Shaping a minibinder against cytidine deaminase

A tyrosine in one of the target's loops offers a binder both an aromatic ring to lean on and a backbone to hydrogen-bond with. The target is a cytidine deaminase from Gammaproteobacteria, and the binder is a three-helix protein of 63 residues. All structures and binding outcomes here are computed, and none has been measured.

Target sequence: MKQLDWAALQQAAKDAAAQAYAPYSQFPVGVAVLAENGQIFTGCNVENASYGGTVCAERNAIAAAVVAGQRRFQALMVYTPQTKLTPPCGICRQVIAEFFLPDSPIASCNHLGQQQSWSLQQLLPDAFTPTYLAASTKIEKDV

Starting binder: GSEEEAERAAAVEEEGRYIAYQVLMSGSLRLAREALRFLDENPRYLSPYILRLRRFISREIAQ

Modelled complex:
């Protein structure tokens, strides 16, 4: 059983949020992902005046890791400046599911030092994966 | 008192910022319309920053 350094993940996510470009929402979000090799990669939200052009902190953090050659992860931490703790948004949950195992811890923390964790399975119980899709559906082709 | 009112205003603004964030993240016209309706029904959430975003979303929906 591997013990995760949640404090390091919280600090990395918080530091990333401080760099956010969020002039429209004024809602900075930071993410830290822990790669399988022990490296931490970070991202923040980068907003855009063009509707739909915003890129979330989760995708930016995962993209940074992929550019560095890391595609497998142990944990994800989201920092938001909210009094309530909320999980990643629905779109980001599917992006996370592409790279994380179902039992992987996904956590949120806030400016009050509070944290809550979920498993990816809890957040996206019907996630489409190659194994899930193959087990759930058979497609017969007339060729 | 006035301290309670300031705390309530801060909580309202926090929720408004989170709503704006959700709209920007989603790119969904459905969520944008829901957010605009919510803001129109609850003008207390409108800050200078949220007002600018509201105008932007309204123009994009009209296209």
């Amino acid at each position: 059983m591997k013990q995760l350094d949640w404090a390091a993940l919280q600090q990395a996510a918080k530091d990333a949020a401080a760099q956010a470009y969020a002039p429209y929402s004024q809602f900075p979000v930071g993410v830290a992902v822990l790669a399988e090799n022990g490296q931490i990669f970070t991202g923040c939200n980068v907003e855009n005046a063009s509707y739909g052009g915003t890129v979330c902190a989760e995708r930016n953090a995962i993209a940074a890791a992929v550019v560095a050659g890391q595609r497998r992860f142990q944990a994800l931490m989201v920092y938001t400046p909210q009094t309530k703790l909320t999980p990643p948004c629905g779109i980001c949950r599917q992006v996370i599911a592409e790279f994380f195992l179902p039992d992987s811890p996904i956590a949120s923390c806030n400016h009050l030092g509070q944290q809550q964790s979920w498993s990816l399975q809890q957040l996206l119980p019907d996630a489409f994966t190659p194994t899930y899709l193959a087990a759930s559906t058979k497609i017969e082709k007339d060729v | 008192g006035s301290e309670e009112e300031a705390e309530r205003a801060a909580a309202v603004e926090e929720e408004g910022r989170y709503i704006a964030y959700q709209v920007l993240m989603s790119g969904s016209l459905r969520l944008a319309r829901e957010a605009l309706r919510f803001l129109d029904e609850n003008p207390r959430y409108l800050s200078p920053y949220i007002l600018r975003l509201r105008r932007f979303i309204s123009r994009e929906i009209a296209q």

That tyrosine is target Y51, which the starting binder reaches from all three helices. Binder helix 1 also runs past target S25, Q26 and F27 to target Q82 and T83. Each step mutates the working design, the best so far, and is compared with it.

1. R17Q/L24V/A32G/R52M changes binder residues that touch target Q26 and F27 (R17), S25 and E47 (L24), Y51 (A32) and, faintly, P23 (R52). Carrying these mutations, the binder is predicted to attach less firmly. No reliable pose emerges. Shorter side chains at 17, 24 and 32 may remove support together, and the starting design stays.

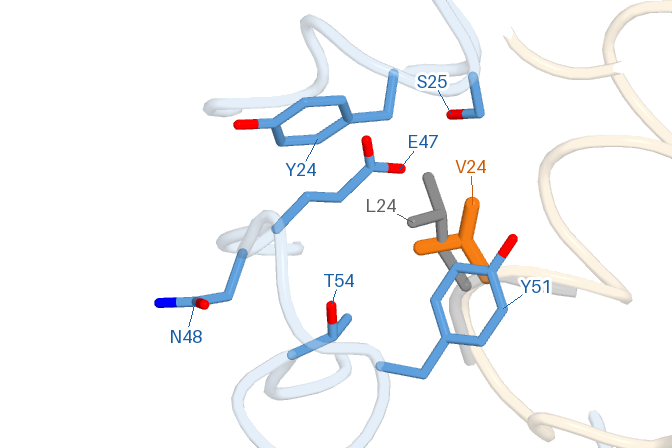
L24V near target S25, E47 and T54, with the old side chain gray, the new one orange and target residues blue. Here and below, any dashes link polar atoms that lie close in one sampled model; the text goes by what most predictions agree on, which may be fewer bonds.

2. R17I/Y21I replaces the arginine lying against target Q26 and F27 and the tyrosine against target F27 and V29. The bottom line is poorer predicted binding, with no dependable pose. Isoleucine is hydrophobic but short and branched, so it probably cannot cover the target's F27 ring as the originals do.

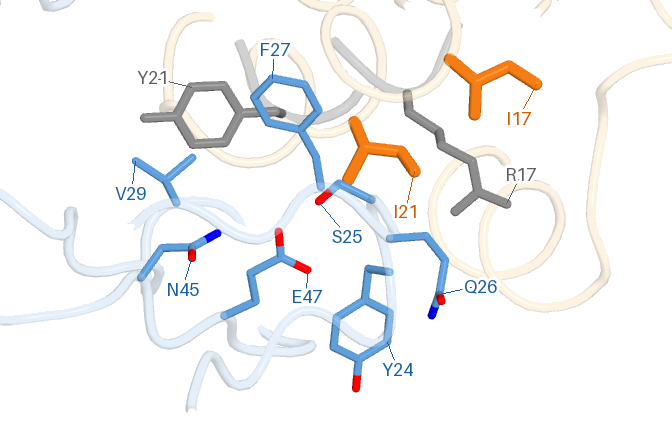
R17I/Y21I overlaid on the earlier pose, near target Q26, F27 and V29.

3. M25S/E60L alters a methionine resting on target T54 and C56 and a glutamate against target Y51. Once the pair is introduced, the modelled interaction strengthens. Binder S25 only grazes its surroundings, L60 keeps the ring contact, and binder F56 gains target Y24. Leucine plausibly suits an aromatic neighbor better than a carboxylate does, though either mutation could be responsible. Both enter the working design.

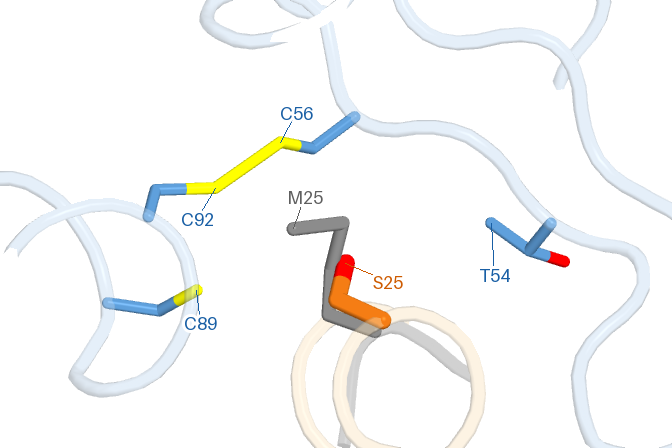
M25S near target T54, C56 and C89.

4. Y18F/S26G/G27Y/L60I changes binder Y18, which meets target F27, Q82 and T86; S26 and G27, which brush target I91 and Y51 respectively; and L60, beside target Y51. The set lowers predicted affinity, and the binder cannot be placed with confidence. A bulky ring in place of a loop glycine is one suspect, and the lost Y18 hydroxyl another.

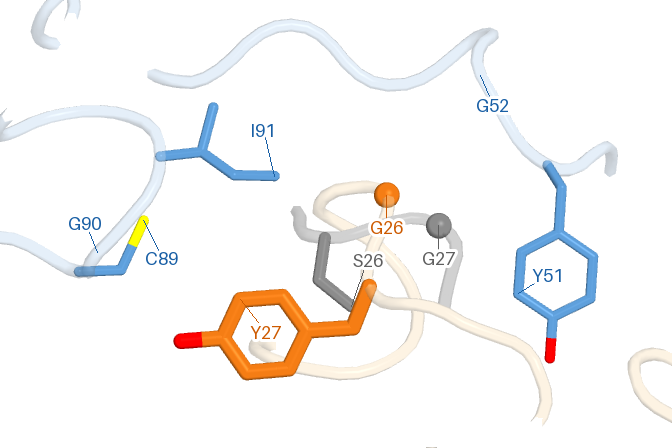
G27Y/S26G overlaid on the earlier pose, near target Y51, G52 and I91.

5. G16A/L29R/L31V/R52E involves just one steady contact, that of binder L29 with target Y51. The variant is predicted to be affinity-enhancing. R29 still lies against the tyrosine and adds a backbone hydrogen bond to it, while the other three stay out of contact. That bond may help, as may alanine's greater helix propensity at 16. All four are kept.

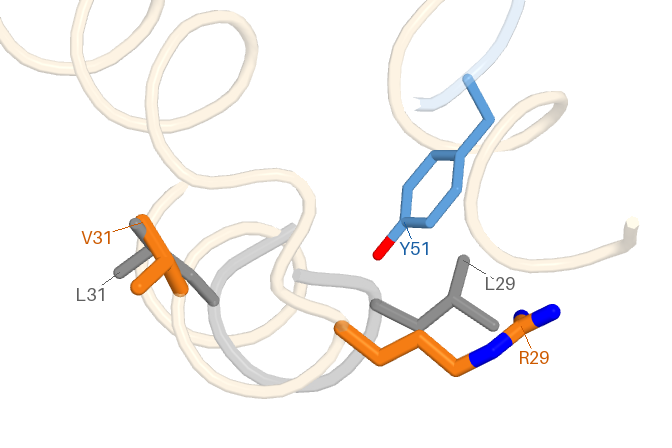
L29R/L31V near target Y51.

6. R17A/Y18R replaces the arginine that now hydrogen-bonds to target Q26 and leans on F27, and the tyrosine spanning target F27, Q82 and T86. With this pair, the binder is expected to hold less firmly. A17 retains only target F27, and R18 only target Q82. Binder Y21 gains contacts with target C56, A57 and E58, apparently too little compensation.

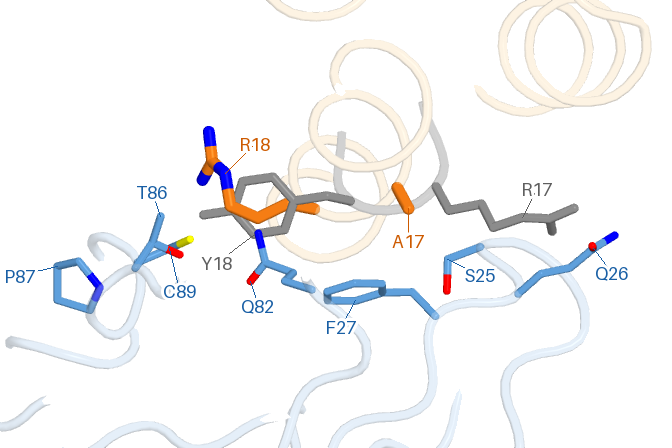
R17A/Y18R near target Q26, F27, Q82 and T86.

7. Y18E/Y21V removes both binder tyrosines flanking target F27, the second of which also touches target V29 and N45. The net result is far poorer predicted binding, and no credible pose. Neither a carboxylate nor a small branched group is likely to replace the broad surface of a ring.

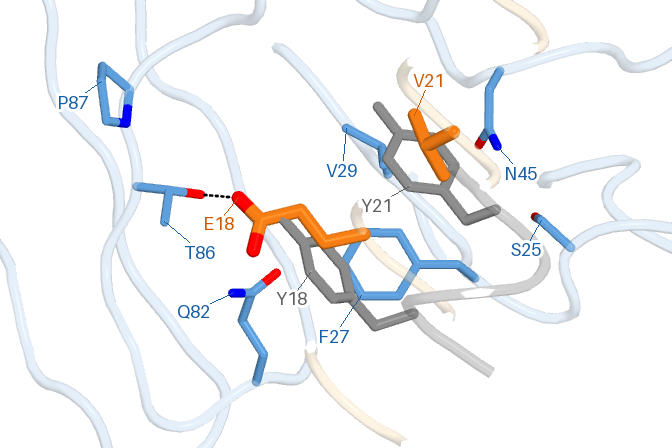
Y18E/Y21V overlaid with target F27, V29, Q82 and T86.

8. G27Q/L60R changes the glycine whose backbone bonds to target Y51 and the leucine beside that ring. With these in place, the computed interaction weakens. Q27 touches target G52 but loses the bond, and binder F56 leaves target Y24. R60 keeps the ring contact and bonds to the backbone of target A49, and binder E15 pairs with target K84, yet the losses seem to outweigh these gains.

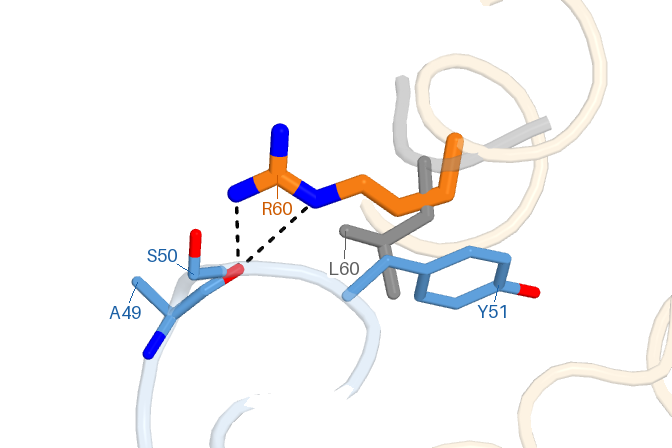
L60R near target A49, S50 and Y51.

9. A20V/L53K alters an alanine against target S25 and a leucine that just reaches target Y24. This raises the binder's predicted affinity. V20 stays on the serine, while K53 hydrogen-bonds to target Q26 and the backbone of target Y24. Binder Y49 also bonds to target Q26. A long hydrogen-bond donor appears to suit this polar loop, although valine may contribute. Both are carried forward.

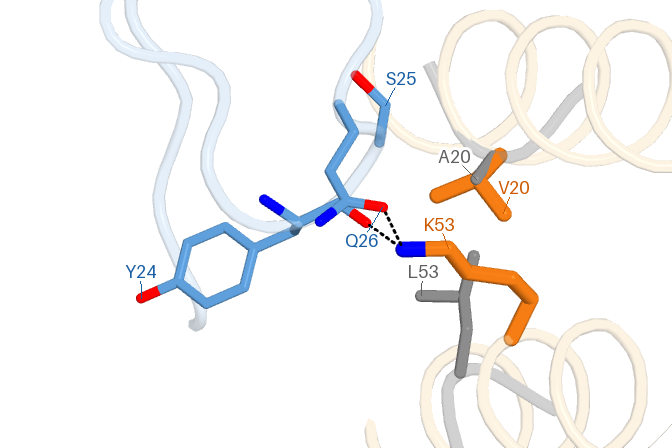
A20V/L53K near target Y24, S25 and Q26, with the old binder overlaid on the new pose.

10. E14F/V23R/L24R/Q63Y changes binder E14, hydrogen-bonded to target T83; V23, without a steady partner; L24, on target E47 and T54; and Q63, bonded to the backbone of target A49 and Y51. The variant is classed as strongly affinity-lowering in the prediction, and its pose is unresolved. Phenylalanine cannot make glutamate's side-chain bonds, and the arginines may crowd the interface.

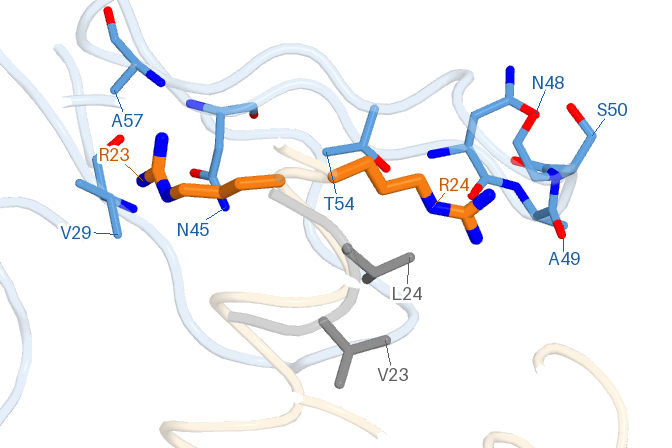
V23R/L24R overlaid on the earlier pose, near target N48, Y51 and T54.

11. S25M/Q63L restores methionine where binder S25 skims target T54, C89 and I91, and replaces the glutamine bonded to the target's Y51 loop. So changed, the binder is predicted to attach less firmly. M25 fits against target T54, C56 and C89, and L60 settles on target Y51, but L63 has no lasting contact. The lost glutamine bonds are a likely cost, though methionine may also be unfavorable, which would fit step 3.

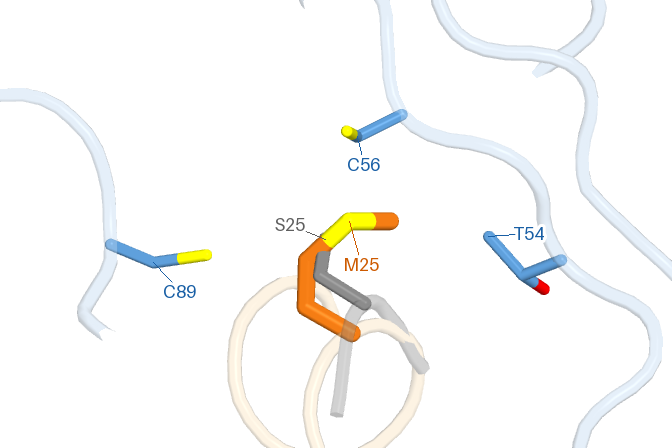
S25M near target T54, C56 and C89.

12. L24D/R29E puts acids in place of the leucine on target E47 and T54 and the arginine on target Y51. The upshot is much poorer predicted binding, without a trustworthy pose. Aspartate sacrifices hydrophobic surface and brings a negative charge close to target E47, so repulsion is plausible.

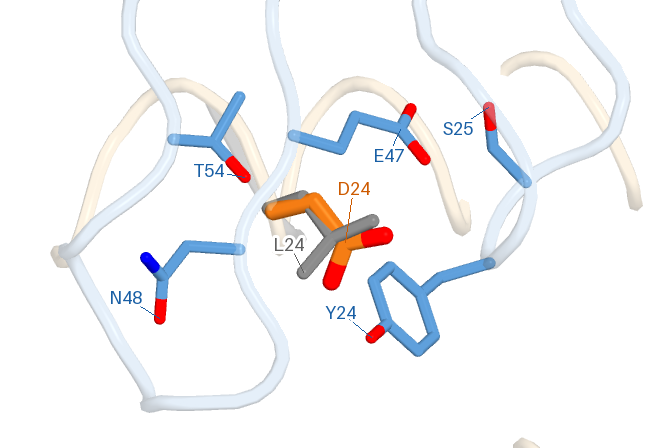
L24D near target S25, E47 and T54.

13. G27M/R30S/K53N changes the glycine bonded to target Y51, an arginine with no steady contact, and the lysine bonded to target Y24 and Q26. Once they are introduced, the modelled interaction weakens greatly. M27 keeps the backbone bond and adds packing on target Y51, G52 and I91. However, the shorter N53 holds only target Y24, and binder Q63 loses target A49 and S50. Despite small gains elsewhere, the added bulk may disturb the fit around the loop.

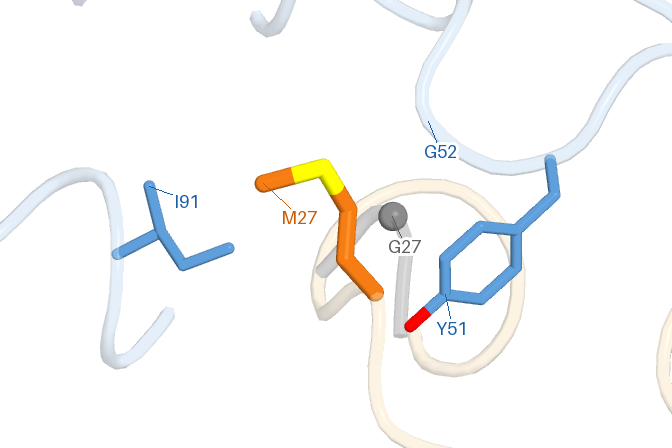
G27M near target Y51, G52 and I91.

14. E34Q/L60A alters a glutamate without a steady contact and a leucine now only grazing target A49, S50 and Y51. The pair sharply lowers predicted affinity. The pose shifts: A60 and binder V23 meet target Y51, but G27 loses its bond to it, R29 its packing, and binder Y49 its bond to target Q26. Leucine may help position the binder even with little direct contact.

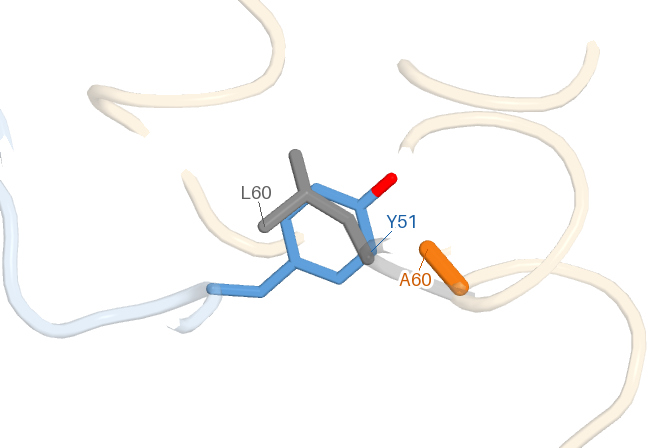
L60A near target Y51, with the old binder overlaid on the new pose.

15. E3P/E7A/V12A changes three residues early in helix 1, none in steady contact with the target. The variant is computed to be affinity-enhancing and becomes the working design. The pose shifts, but the new residues make no steady contacts either, so contacts do not explain the gain. An effect through the helix or the overall charge is possible.

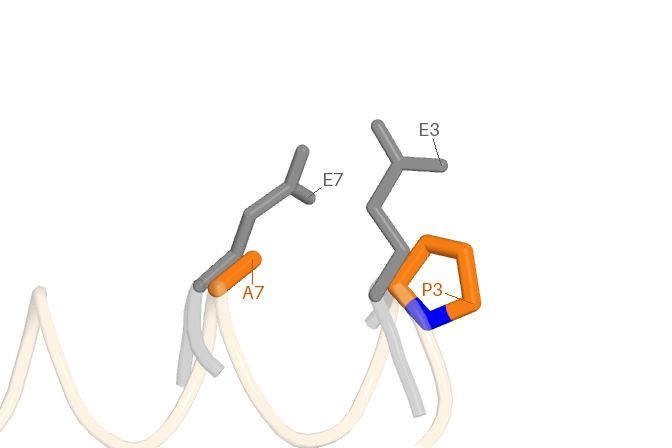
E3P/E7A, with no target residue close enough to draw.

16. Y18D/L24A/L60A shortens the binder residues touching target F27, Q82 and T86 (Y18), E47 and T54 (L24) and, lightly, the Y51 loop (L60). Carrying all three, the binder is expected to attach far less firmly. No convincing pose remains, probably because nonpolar surface is removed from several patches at once.

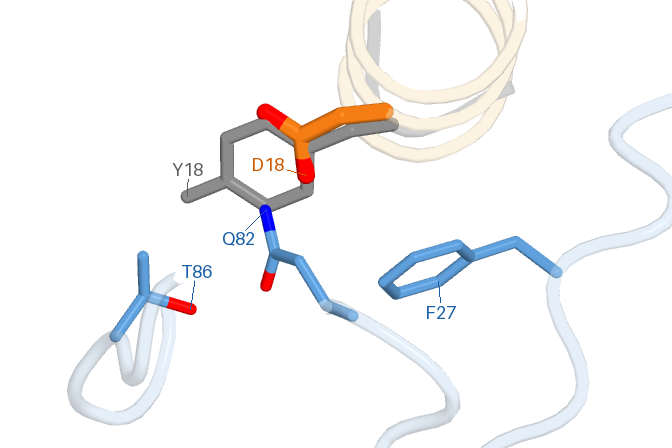
Y18D overlaid on the earlier pose, near target F27, Q82 and T86.

The best design overall comes from step 15 and retains the mutations of steps 3, 5 and 9. Its interface is modelled with confidence, and its predicted binding is far better than that of the start.

Final binder: GSPEEAARAAAAEEEARYIVYQVLSSGSRRVAREALRFLDENPRYLSPYILEKRRFISRLIAQ

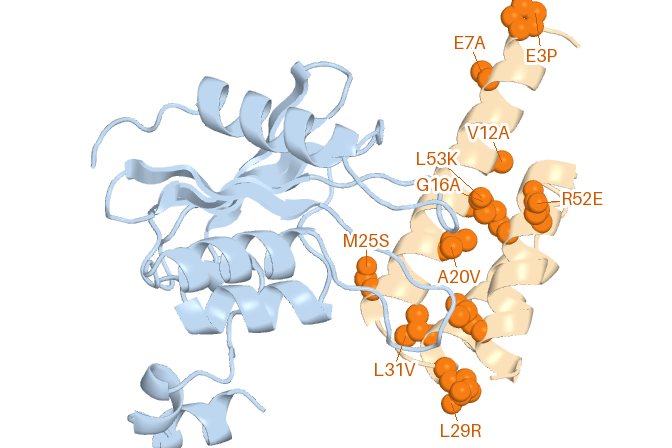
The final complex, with the target pale blue, the binder pale orange and side chains that differ from the start as orange spheres.

Because every step combines mutations, the preferences of single positions remain inferences. Around target F27, the predictions favor the long arginine at binder 17 and tyrosines at 18 and 21, with E14 nearby bonding to target T83. They favor leucine at binder 24, against target E47 and T54, and a small serine at 25. Along target Y24 to Q26, they favor valine at binder 20, phenylalanine at 56, and the hydrogen-bonding Y49 and K53.

At target Y51, the favored arrangement combines backbone bonds from binder G27, S28 and R29 with a glutamine at 63 and a leucine close by at 60. The predictions argue against adding bulk at binder 27, shortening 17, 21, 53 or 60, and putting charged or smaller residues at 18 or 24, even when a variant gains contacts elsewhere.